Interviewer: The starting design is a 72-residue minibinder against a periplasmic heavy metal sensor from Accumulibacter sp.

The target sequence is: MNWKISPRHALFALLLSFGASGPLLAAPPDCCPPGGALEHRAGHVLRELSRLHDELKLNPQQEALWQEASRFSREGMDAMRTQMRGQRAAALSMLSQPNADLRAIVTQMDEAREAGRKQREANRERWLQVYDSLDVAQKEKARLFVKSRIEKMDGGGRFDRPRR

The binder starts as: SSSSILSAIEEAEDAFYDFMLLTMIIAALAKKKGYSKSEIRKLLNQLRELYAGANLDPEDVEAQIDYAINED

Predicted complex (target, then binder):
């Protein structure tokens, strides 16, 4: 299966991965390990975004858009986390019954998947508004930085082992 | 095309969401039945194998398995 992704789609993948924030704080504490895949992904995305933010040298209008996209992403992640806890609780309740309704559980998972897609789409739009506000030099930095990050992730799954 | 690449990304994100949710459900049920953390990890590794074709990030997968084992 070939999963090569263009720089534009790499930006979408990053924005999708940053779909929600944990309990946010300026940054995760240094001493605390990630609290799961969502927290691990959020921590990773936050570090990448902080590097890009520093490199972009945003003016005040661009900065306002950046902060709004960041807020929206944090709220989206909180919503996703809440949804997942609710789905877990509902599934456990159904599965503890003698004739568990597996079709209802699958239906709830499908509905949650669709809600997640809508949230990722909305989050992507906010980050595209930031991108659209960037000048040509800033856009190049954003594309290059995201492309490099995605290539590291893709190369991590495709290591060349040129020797024995 | 752009459309098919975005669709593949969305499918991977759907698979990742499902994986996260299933690890949480499986671990919770196993804990309720008195399984050890080692036994739960074996179950979650079987789930990982079912998702081997979904191109999930291995670091995210490992973090989720650890989280599901240690979550109350």
């Amino acid at each position: 299966m070939n999963w090569k992704i263009s720089p534009r789609h790499a930006l979408f993948a990053l924005l999708l991965s940053f779909g929600a924030s944990g309990p946010l704080l300026a940054a995760p504490p240094d001493c605390c390990p990630p609290g799961g895949a969502l927290e691990h992904r959020a921590g990773h995305v936050l570090r990448e975004l902080s590097r890009l933010h520093d490199e972009l040298k945003l003016n005040p209008q661009q900065e306002a858009l950046w902060q709004e996209a960041s807020r929206f992403s944090r709220e989206g992640m909180d919503a996703m986390r809440t949804q997942m806890r609710g789905q877990r609780a509902a599934a456990l309740s159904m599965l503890s019954q003698p004739n568990a309704d597996l079709r209802a559980i699958v239906t709830q998972m499908d509905e949650a998947r669709e809600a997640g897609r809508k949230q990722r789409e909305a989050n992507r739009e906010r980050w595209l508004q930031v991108y659209d506000s960037l000048d040509v030099a800033q856009k190049e930095k954003a594309r290059l930085f995201v492309k490099s990050r995605i290539e590291k992730m893709d190369g991590g799954g495709r290591f060349d082992r040129p020797r024995r | 095309s752009s459309s098919s690449i975005l669709s593949a990304i969305e499918e991977a994100e759907d698979a990742f969401y499902d994986f996260m949710l299933l690890t949480m459900i499986i671990a919770a049920l196993a804990k309720k039945k008195g399984y050890s953390k080692s036994e739960i990890r074996k179950l979650l590794n079987q789930l990982r194998e079912l998702y081997a074709g979904a191109n999930l990030d291995p670091e995210d997968v490992e973090a989720q398995i650890d989280y599901a084992i240690n979550e109350d």

How does it sit?

Designer: Mostly on its first helix. Its Glu10, Glu13, Asp14 and Asp18 form salt bridges with target arginines, while Phe16, Tyr17, Met20, Leu21, Met24 and Ile25 pack alongside. Its third helix lies by the target's Gly35 to Arg41. Every structure and binding verdict here is computed, not measured.

Interviewer: Each mutant is compared with the parent, the best design so far. What about Asp60Glu with Ala63Ile, in the third helix?

Designer: The pair is predicted to be harmless. Glu60 keeps the salt bridge to the target's Arg41 but drops the hydrogen bond to His40. The bulkier Ile63 reaches the target's Gly36 as well as His40, and the pose shifts. The parent stays.

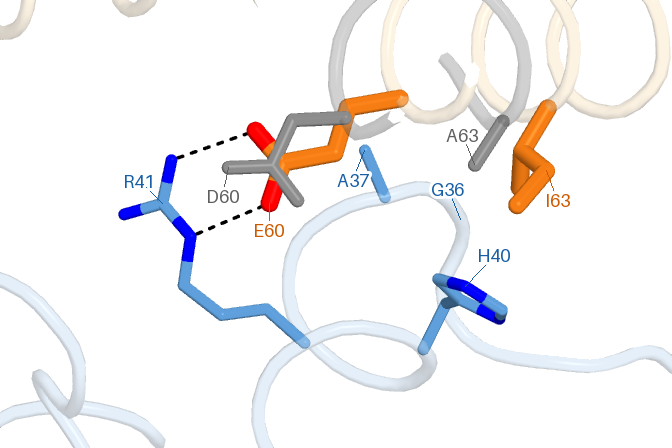
Ala63Ile and Asp60Glu by the target's Gly36, His40 and Arg41, with old side chains gray, new ones orange and target residues blue. These views use one predicted model apiece and draw its polar contacts as dashes; a bond that most other predictions lack is treated as absent in the text.

Interviewer: And Glu10Gln with Ile25Tyr, in the first helix?

Designer: This mutant is less likely to bind, by the model, and has no reliable placement. Glutamine lacks the charge that pairs Glu10 with the target's Arg120 and Arg124, and tyrosine may crowd Ile25's spot against Arg88 and Ala91. Either could be responsible.

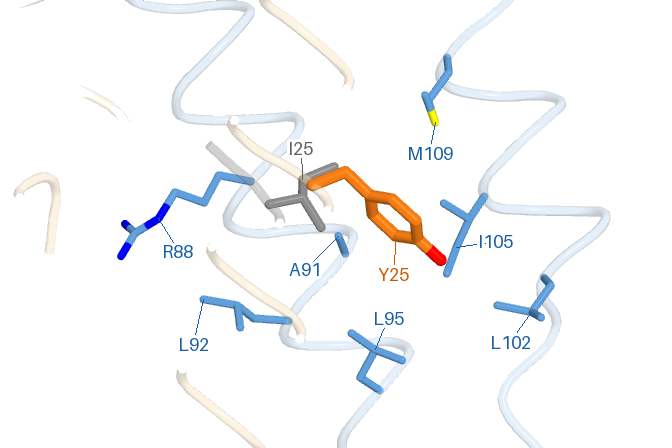
Ile25Tyr near the target's Arg88, Ala91 and Leu92.

Interviewer: What happens with Ser2His and Tyr17Leu?

Designer: No real change is expected. Ser2 only grazes the target, and His2 finds no lasting partner. Leu17 keeps the target's Met80 but loses tyrosine's packing on Met84 and Ala112 and its hydrogen bonds to Gln83 and Gln87. In the shifted pose, the binder's Asn55 meets the target's Arg158, which may compensate.

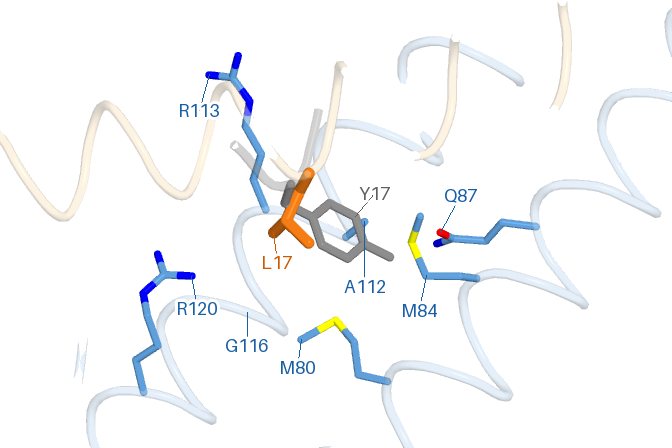
Tyr17Leu among the target's Met80, Met84, Gln87 and Ala112.

Interviewer: Asp60Glu by itself?

Designer: It is predicted to be harmless, though not adopted. The longer acid gives up the hydrogen bond to the target's His40, but packs against Arg41 and keeps that salt bridge, apparently an even trade.

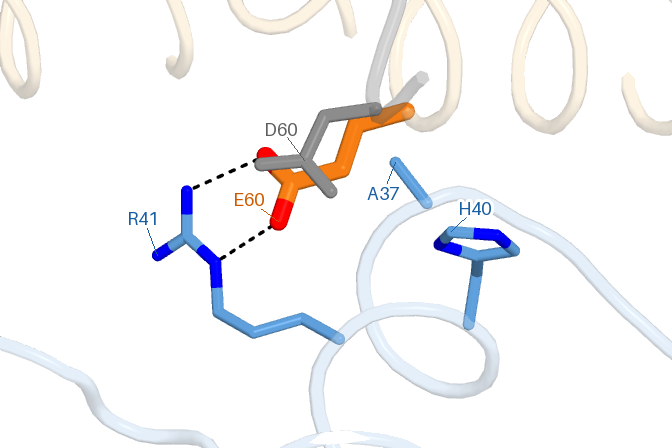
Asp60Glu beside the target's His40 and Arg41.

Interviewer: How about Glu13Leu with Ile25Val?

Designer: Together they are expected to hurt, and the binder finds no dependable pose. Leucine cannot replace Glu13's salt bridge to the target's Arg41, and valine offers less surface than isoleucine to Arg88 and Ala91. Their effects can't be separated.

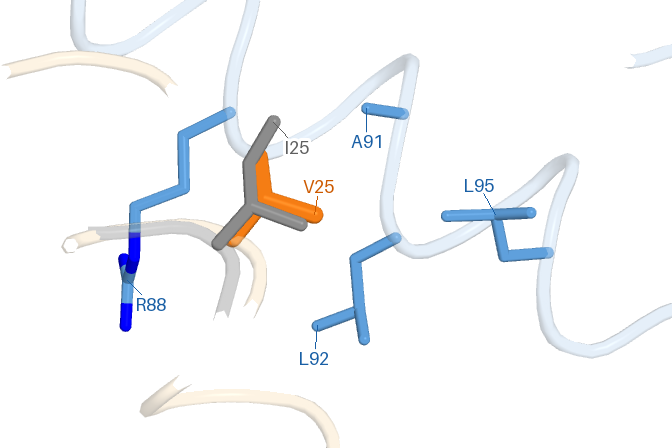
Ile25Val near the target's Arg88 and Ala91.

Interviewer: Asn45Asp, in the second helix?

Designer: Binding is about as likely as before, by the model. Neither side chain stays in touch with the target, although the pose moves and the binder's Ala8 and Ala12 meet the target's Phe159.

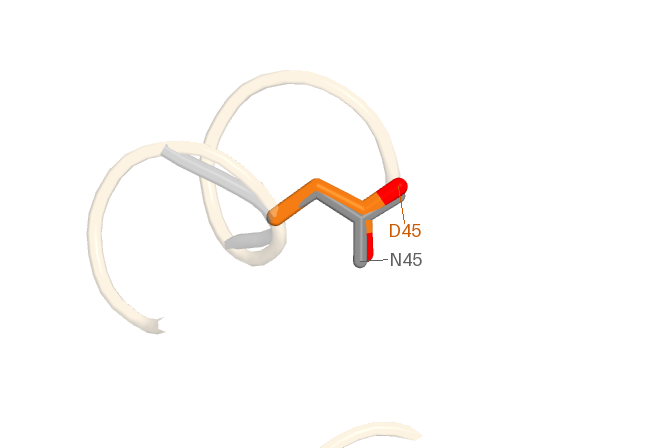
Asn45Asp, with the old binder laid onto the new pose and no target residue close enough to draw.

Interviewer: And Ile5Ala, near the binder's N-terminus?

Designer: That is predicted to be harmless. The isoleucine just brushes the target's own Ile5, so trimming it probably sacrifices little, despite a shift in pose. The starting design remains the parent.

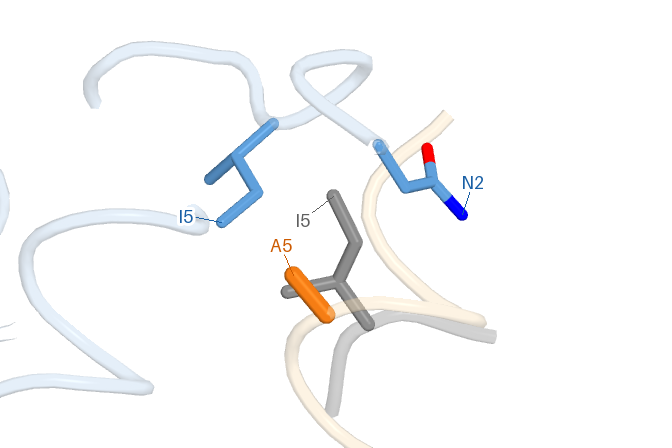
Ile5Ala by the target's Asn2 and Ile5, with the old binder laid onto the new pose.

Interviewer: What do Leu22Glu and Leu50Met do?

Designer: They are expected to help, and this mutant becomes the parent. Glu22 packs on the target's Met109 as leucine does, presumably through its carbon stem, and neither residue at binder position 50 makes steady contact. Elsewhere, the binder's Ile9, Tyr17 and Asn55 gain the target's Phe159, Arg113 and Arg158, respectively. The gain may be indirect, and neither mutation can claim it alone.

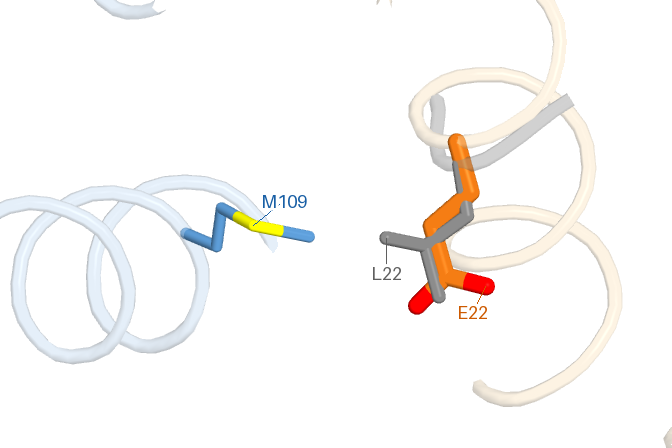
Leu22Glu against the target's Met109.

Interviewer: What of Glu13Asp?

Designer: It is predicted to be very harmful, leaving no trustworthy pose. In the parent, Glu13 packs on the target's Leu16 and pairs with Arg41. Aspartate keeps the charge but is one carbon shorter, so reach probably matters in this arrangement.

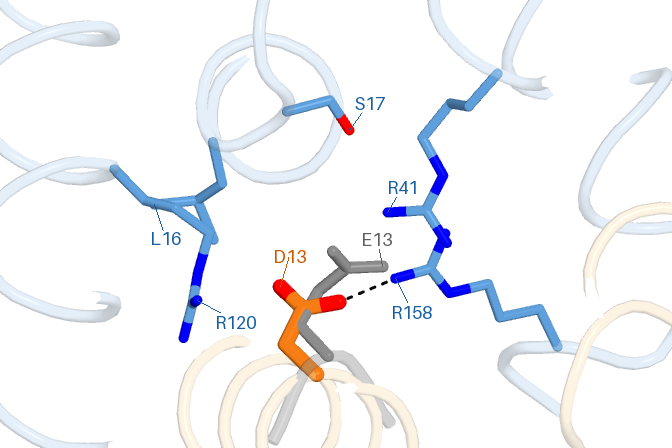
Glu13Asp among the target's Leu16, Arg41 and Arg120.

Interviewer: Phe16Trp with Ala52Gly?

Designer: By the model, this one is less likely to bind. Phe16 rests on the target's Ala37 and Arg41, whereas Trp16 merely skims Ser21. The pose shifts, the binder's Glu10 and Glu13 lose their salt bridges, and its Lys31 nears the target's like-charged Arg88. The larger ring may not fit, though glycine at position 52, which has no steady target contact, could also loosen the second helix.

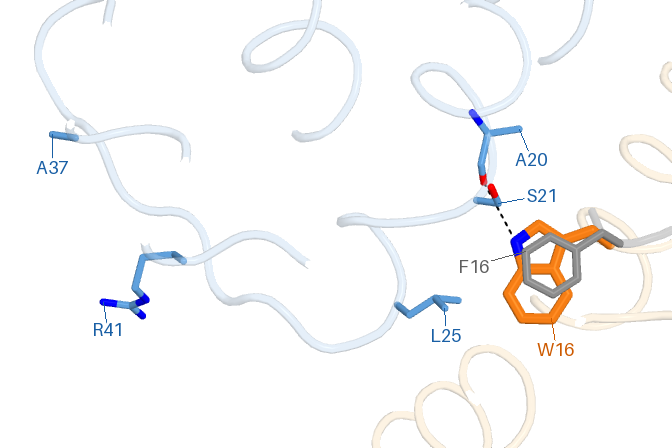
Phe16Trp near the target's Ser21, Ala37 and Arg41.

Interviewer: Suppose Glu13Asp comes with Leu29Trp?

Designer: That combination is expected to hurt. In a shifted pose, Asp13 does reach the target's Arg41 and Arg124, but the binder's Leu6 and Ile9 lose packing. Trp29 keeps the target's Leu95 and trades Leu92 for Leu15 and Phe18. So aspartate can form the salt bridge, but perhaps only at a cost elsewhere.

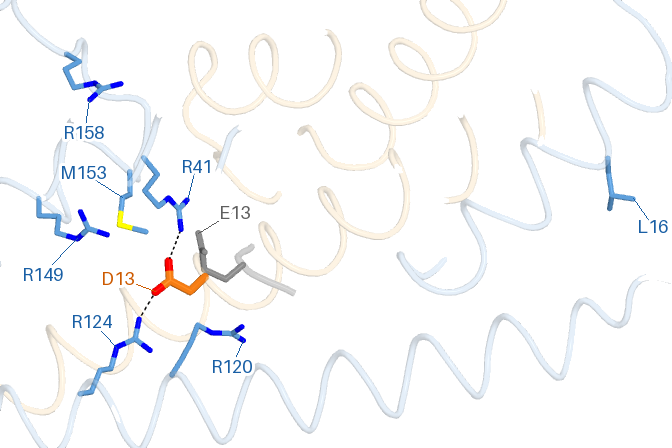
Glu13Asp with the target's Arg41, Arg120 and Arg124.

Interviewer: And Leu6Arg with Ala28Val?

Designer: The pair is predicted to be harmful, with no convincing placement. Arginine puts a charge where Leu6 packs on the target's Phe12, and branched valine may crowd Ala28's contact with the target's Leu92. Either is a plausible cause.

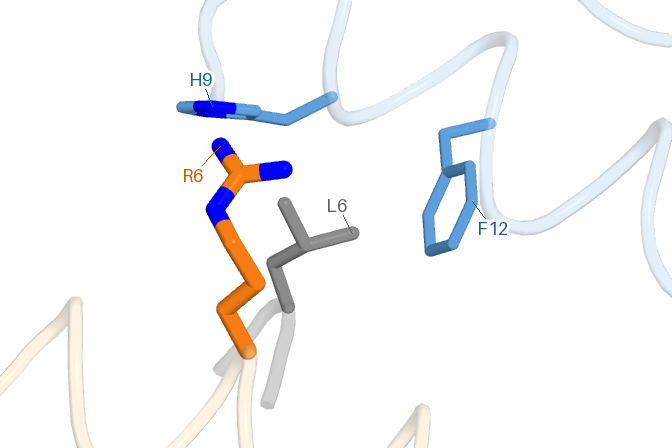
Leu6Arg by the target's His9 and Phe12, with the mutant laid onto the parent's pose.

Interviewer: What does Ala12Arg do?

Designer: It makes the design more likely to bind, by the model, and is carried forward. Ala12 touches the target's Phe159, while Arg12 packs on Met153, so its long stem may matter more than its charge. The binder's Glu13 also gains packing on the target's Arg120, though its Asn55 loses a hydrogen bond to the target's Arg158 backbone.

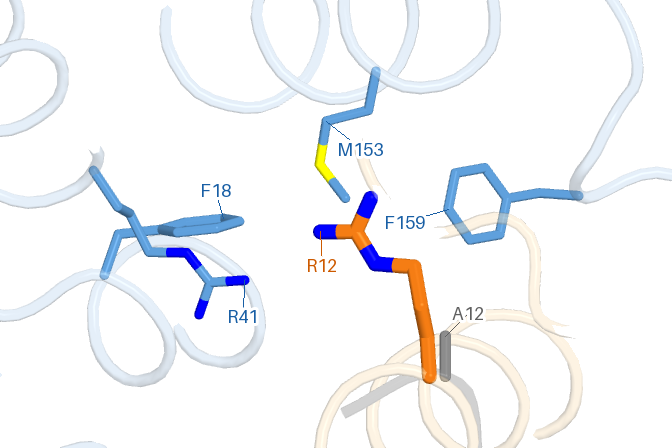
Ala12Arg near the target's Met153 and Phe159.

Interviewer: How does Asp60Glu fare with Ala68Val?

Designer: This is expected to help greatly, and both mutations enter the parent. Glu60 again trades the target's His40 for packing on Arg41, keeping the salt bridge. Neither alanine nor valine at binder position 68 has steady target contact. The pose shifts, bringing the binder's Leu6, Met20 and Glu22 against the target's Arg124, Ala37 and Leu11, respectively. Asp60Glu alone is neutral in the starting design, so Val68 or the combination may reseat the helices, but these contacts don't settle it.

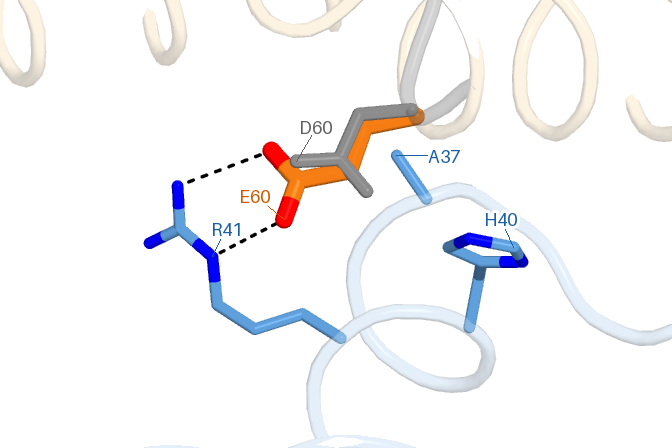
Asp60Glu by the target's His40 and Arg41, with the old binder laid onto the new pose.

Interviewer: What about Ser7Asp with Glu22Leu, which restores the leucine?

Designer: They are predicted to be harmless, and the parent stands. Binder position 7 has no lasting contact either way. Leu22 keeps the target's Met109 but not Leu11, suggesting that a charge isn't essential there.

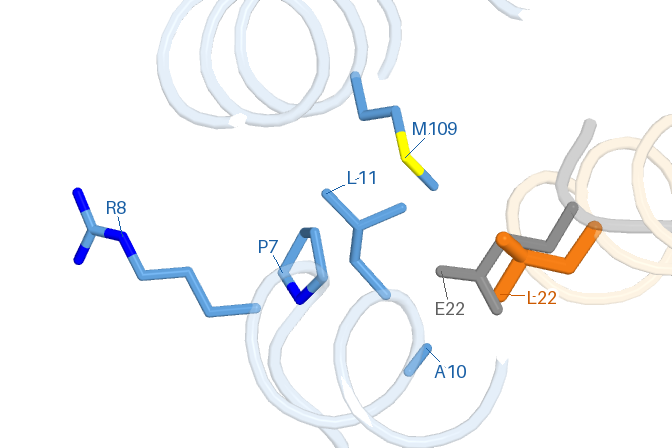
Glu22Leu near the target's Leu11 and Met109.

Interviewer: Met24Trp?

Designer: That mutant is much less likely to bind, by the model. Tryptophan touches the same target residues as methionine, Met84, Arg85 and Arg88, but the pose shifts and the binder's Ile26, Gln46 and Leu47 lose contacts with the target's Phe18, Leu14 and Ala10. The rigid ring may force a poorer fit than flexible methionine allows.

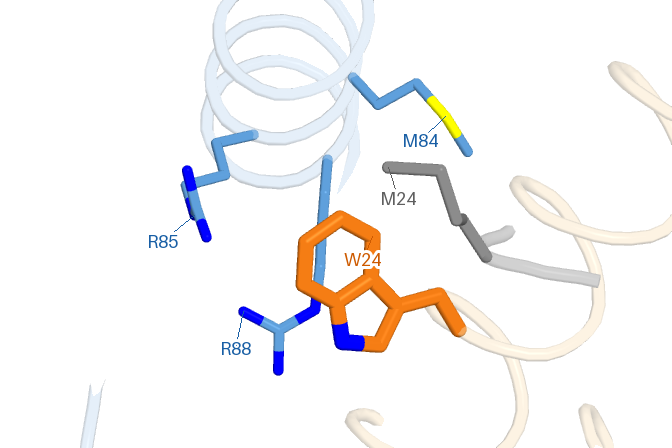
Met24Trp against the target's Met84, Arg85 and Arg88.

Interviewer: And Met20Leu with Met24Gly?

Designer: These are expected to hurt badly. Leu20 keeps the target's Leu38 and Met84 but loses Ala37, and Gly24 hardly reaches Arg88. The binder's Tyr17 also loses its hydrogen bonds to the target's Gln83 and Gln87. Glycine removes packing and tends to weaken helices, making it a suspect, though Leu20 may contribute.

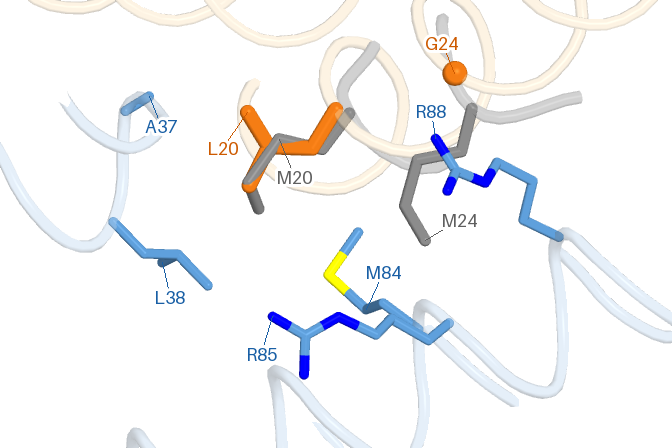
Met20Leu and Met24Gly near the target's Ala37, Leu38, Met84 and Arg88.

Interviewer: What comes of Glu11Trp with Glu71Trp?

Designer: They are predicted to be harmful. Glu11 is only lightly in touch with the target's Arg117, and Trp11 has no regular partner. At the binder's tail, Trp71 packs on the target's Cys31, Cys32, Pro33 and Arg88, but gives up glutamate's salt bridge to Arg88. Losing acids near arginines may outweigh the added packing.

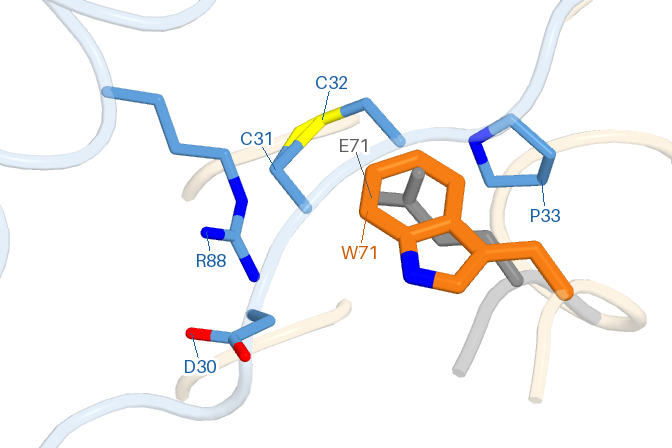
Glu71Trp by the target's Cys31, Cys32, Pro33 and Arg88.

Interviewer: Glu10Arg with Tyr67Phe?

Designer: Binding becomes less likely, by the model. Arg10 finds a salt bridge to the target's Glu121, but loses those to Arg120 and Arg124 and sits near the positive Arg117. Phe67 packs on the target's Gly35 and Gly36 just as tyrosine does, so the charge reversal is the likelier cause, though it isn't isolated.

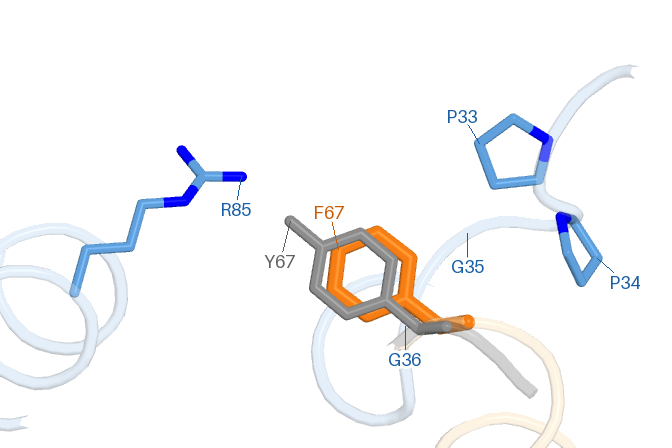
Tyr67Phe beside the target's Gly35 and Gly36.

Interviewer: Which design comes out best overall?

Designer: The one carrying Ala12Arg, Leu22Glu, Leu50Met, Asp60Glu and Ala68Val. By the model, it is far more likely to bind than the start, with a confidently predicted interface. Its second helix also lies against the target, with Met50 on the target's Ala10, Ala13 and Leu14.

Its sequence is: SSSSILSAIEEREDAFYDFMLETMIIAALAKKKGYSKSEIRKLLNQLREMYAGANLDPEEVEAQIDYVINED

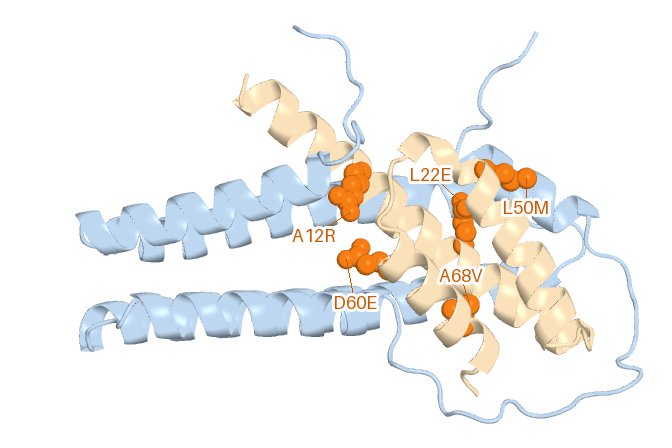
The whole final complex, target pale blue and binder pale orange, with side chains that differ from the start as orange spheres.

Interviewer: So what does this target want from a binder?

Designer: The predictions favor acids facing its arginines. Binder positions 10, 14 and 18 meet the target's Arg113, Arg117, Arg120 and Arg124, positions 13 and 60 meet Arg41, and position 71 meets Arg88. At 13, they prefer glutamate's length.

They also favor closely fitting nonpolar side chains along the binder's first helix: Phe16, Met20, Leu21, Met24 and Ile25, with a long side chain at 12 reaching the target's Met153. Binder position 17 tolerates leucine and 22 takes leucine or glutamate, at least in the pairs tried. Val68 accompanies the largest predicted gain without touching the target steadily.

They argue against shortening Glu13 or putting tryptophan at 24. Less certainly, since these come from paired mutations, they discourage removing the acids at 10, 13 or 71, enlarging Phe16, resizing Ile25 or stripping position 24 down to glycine.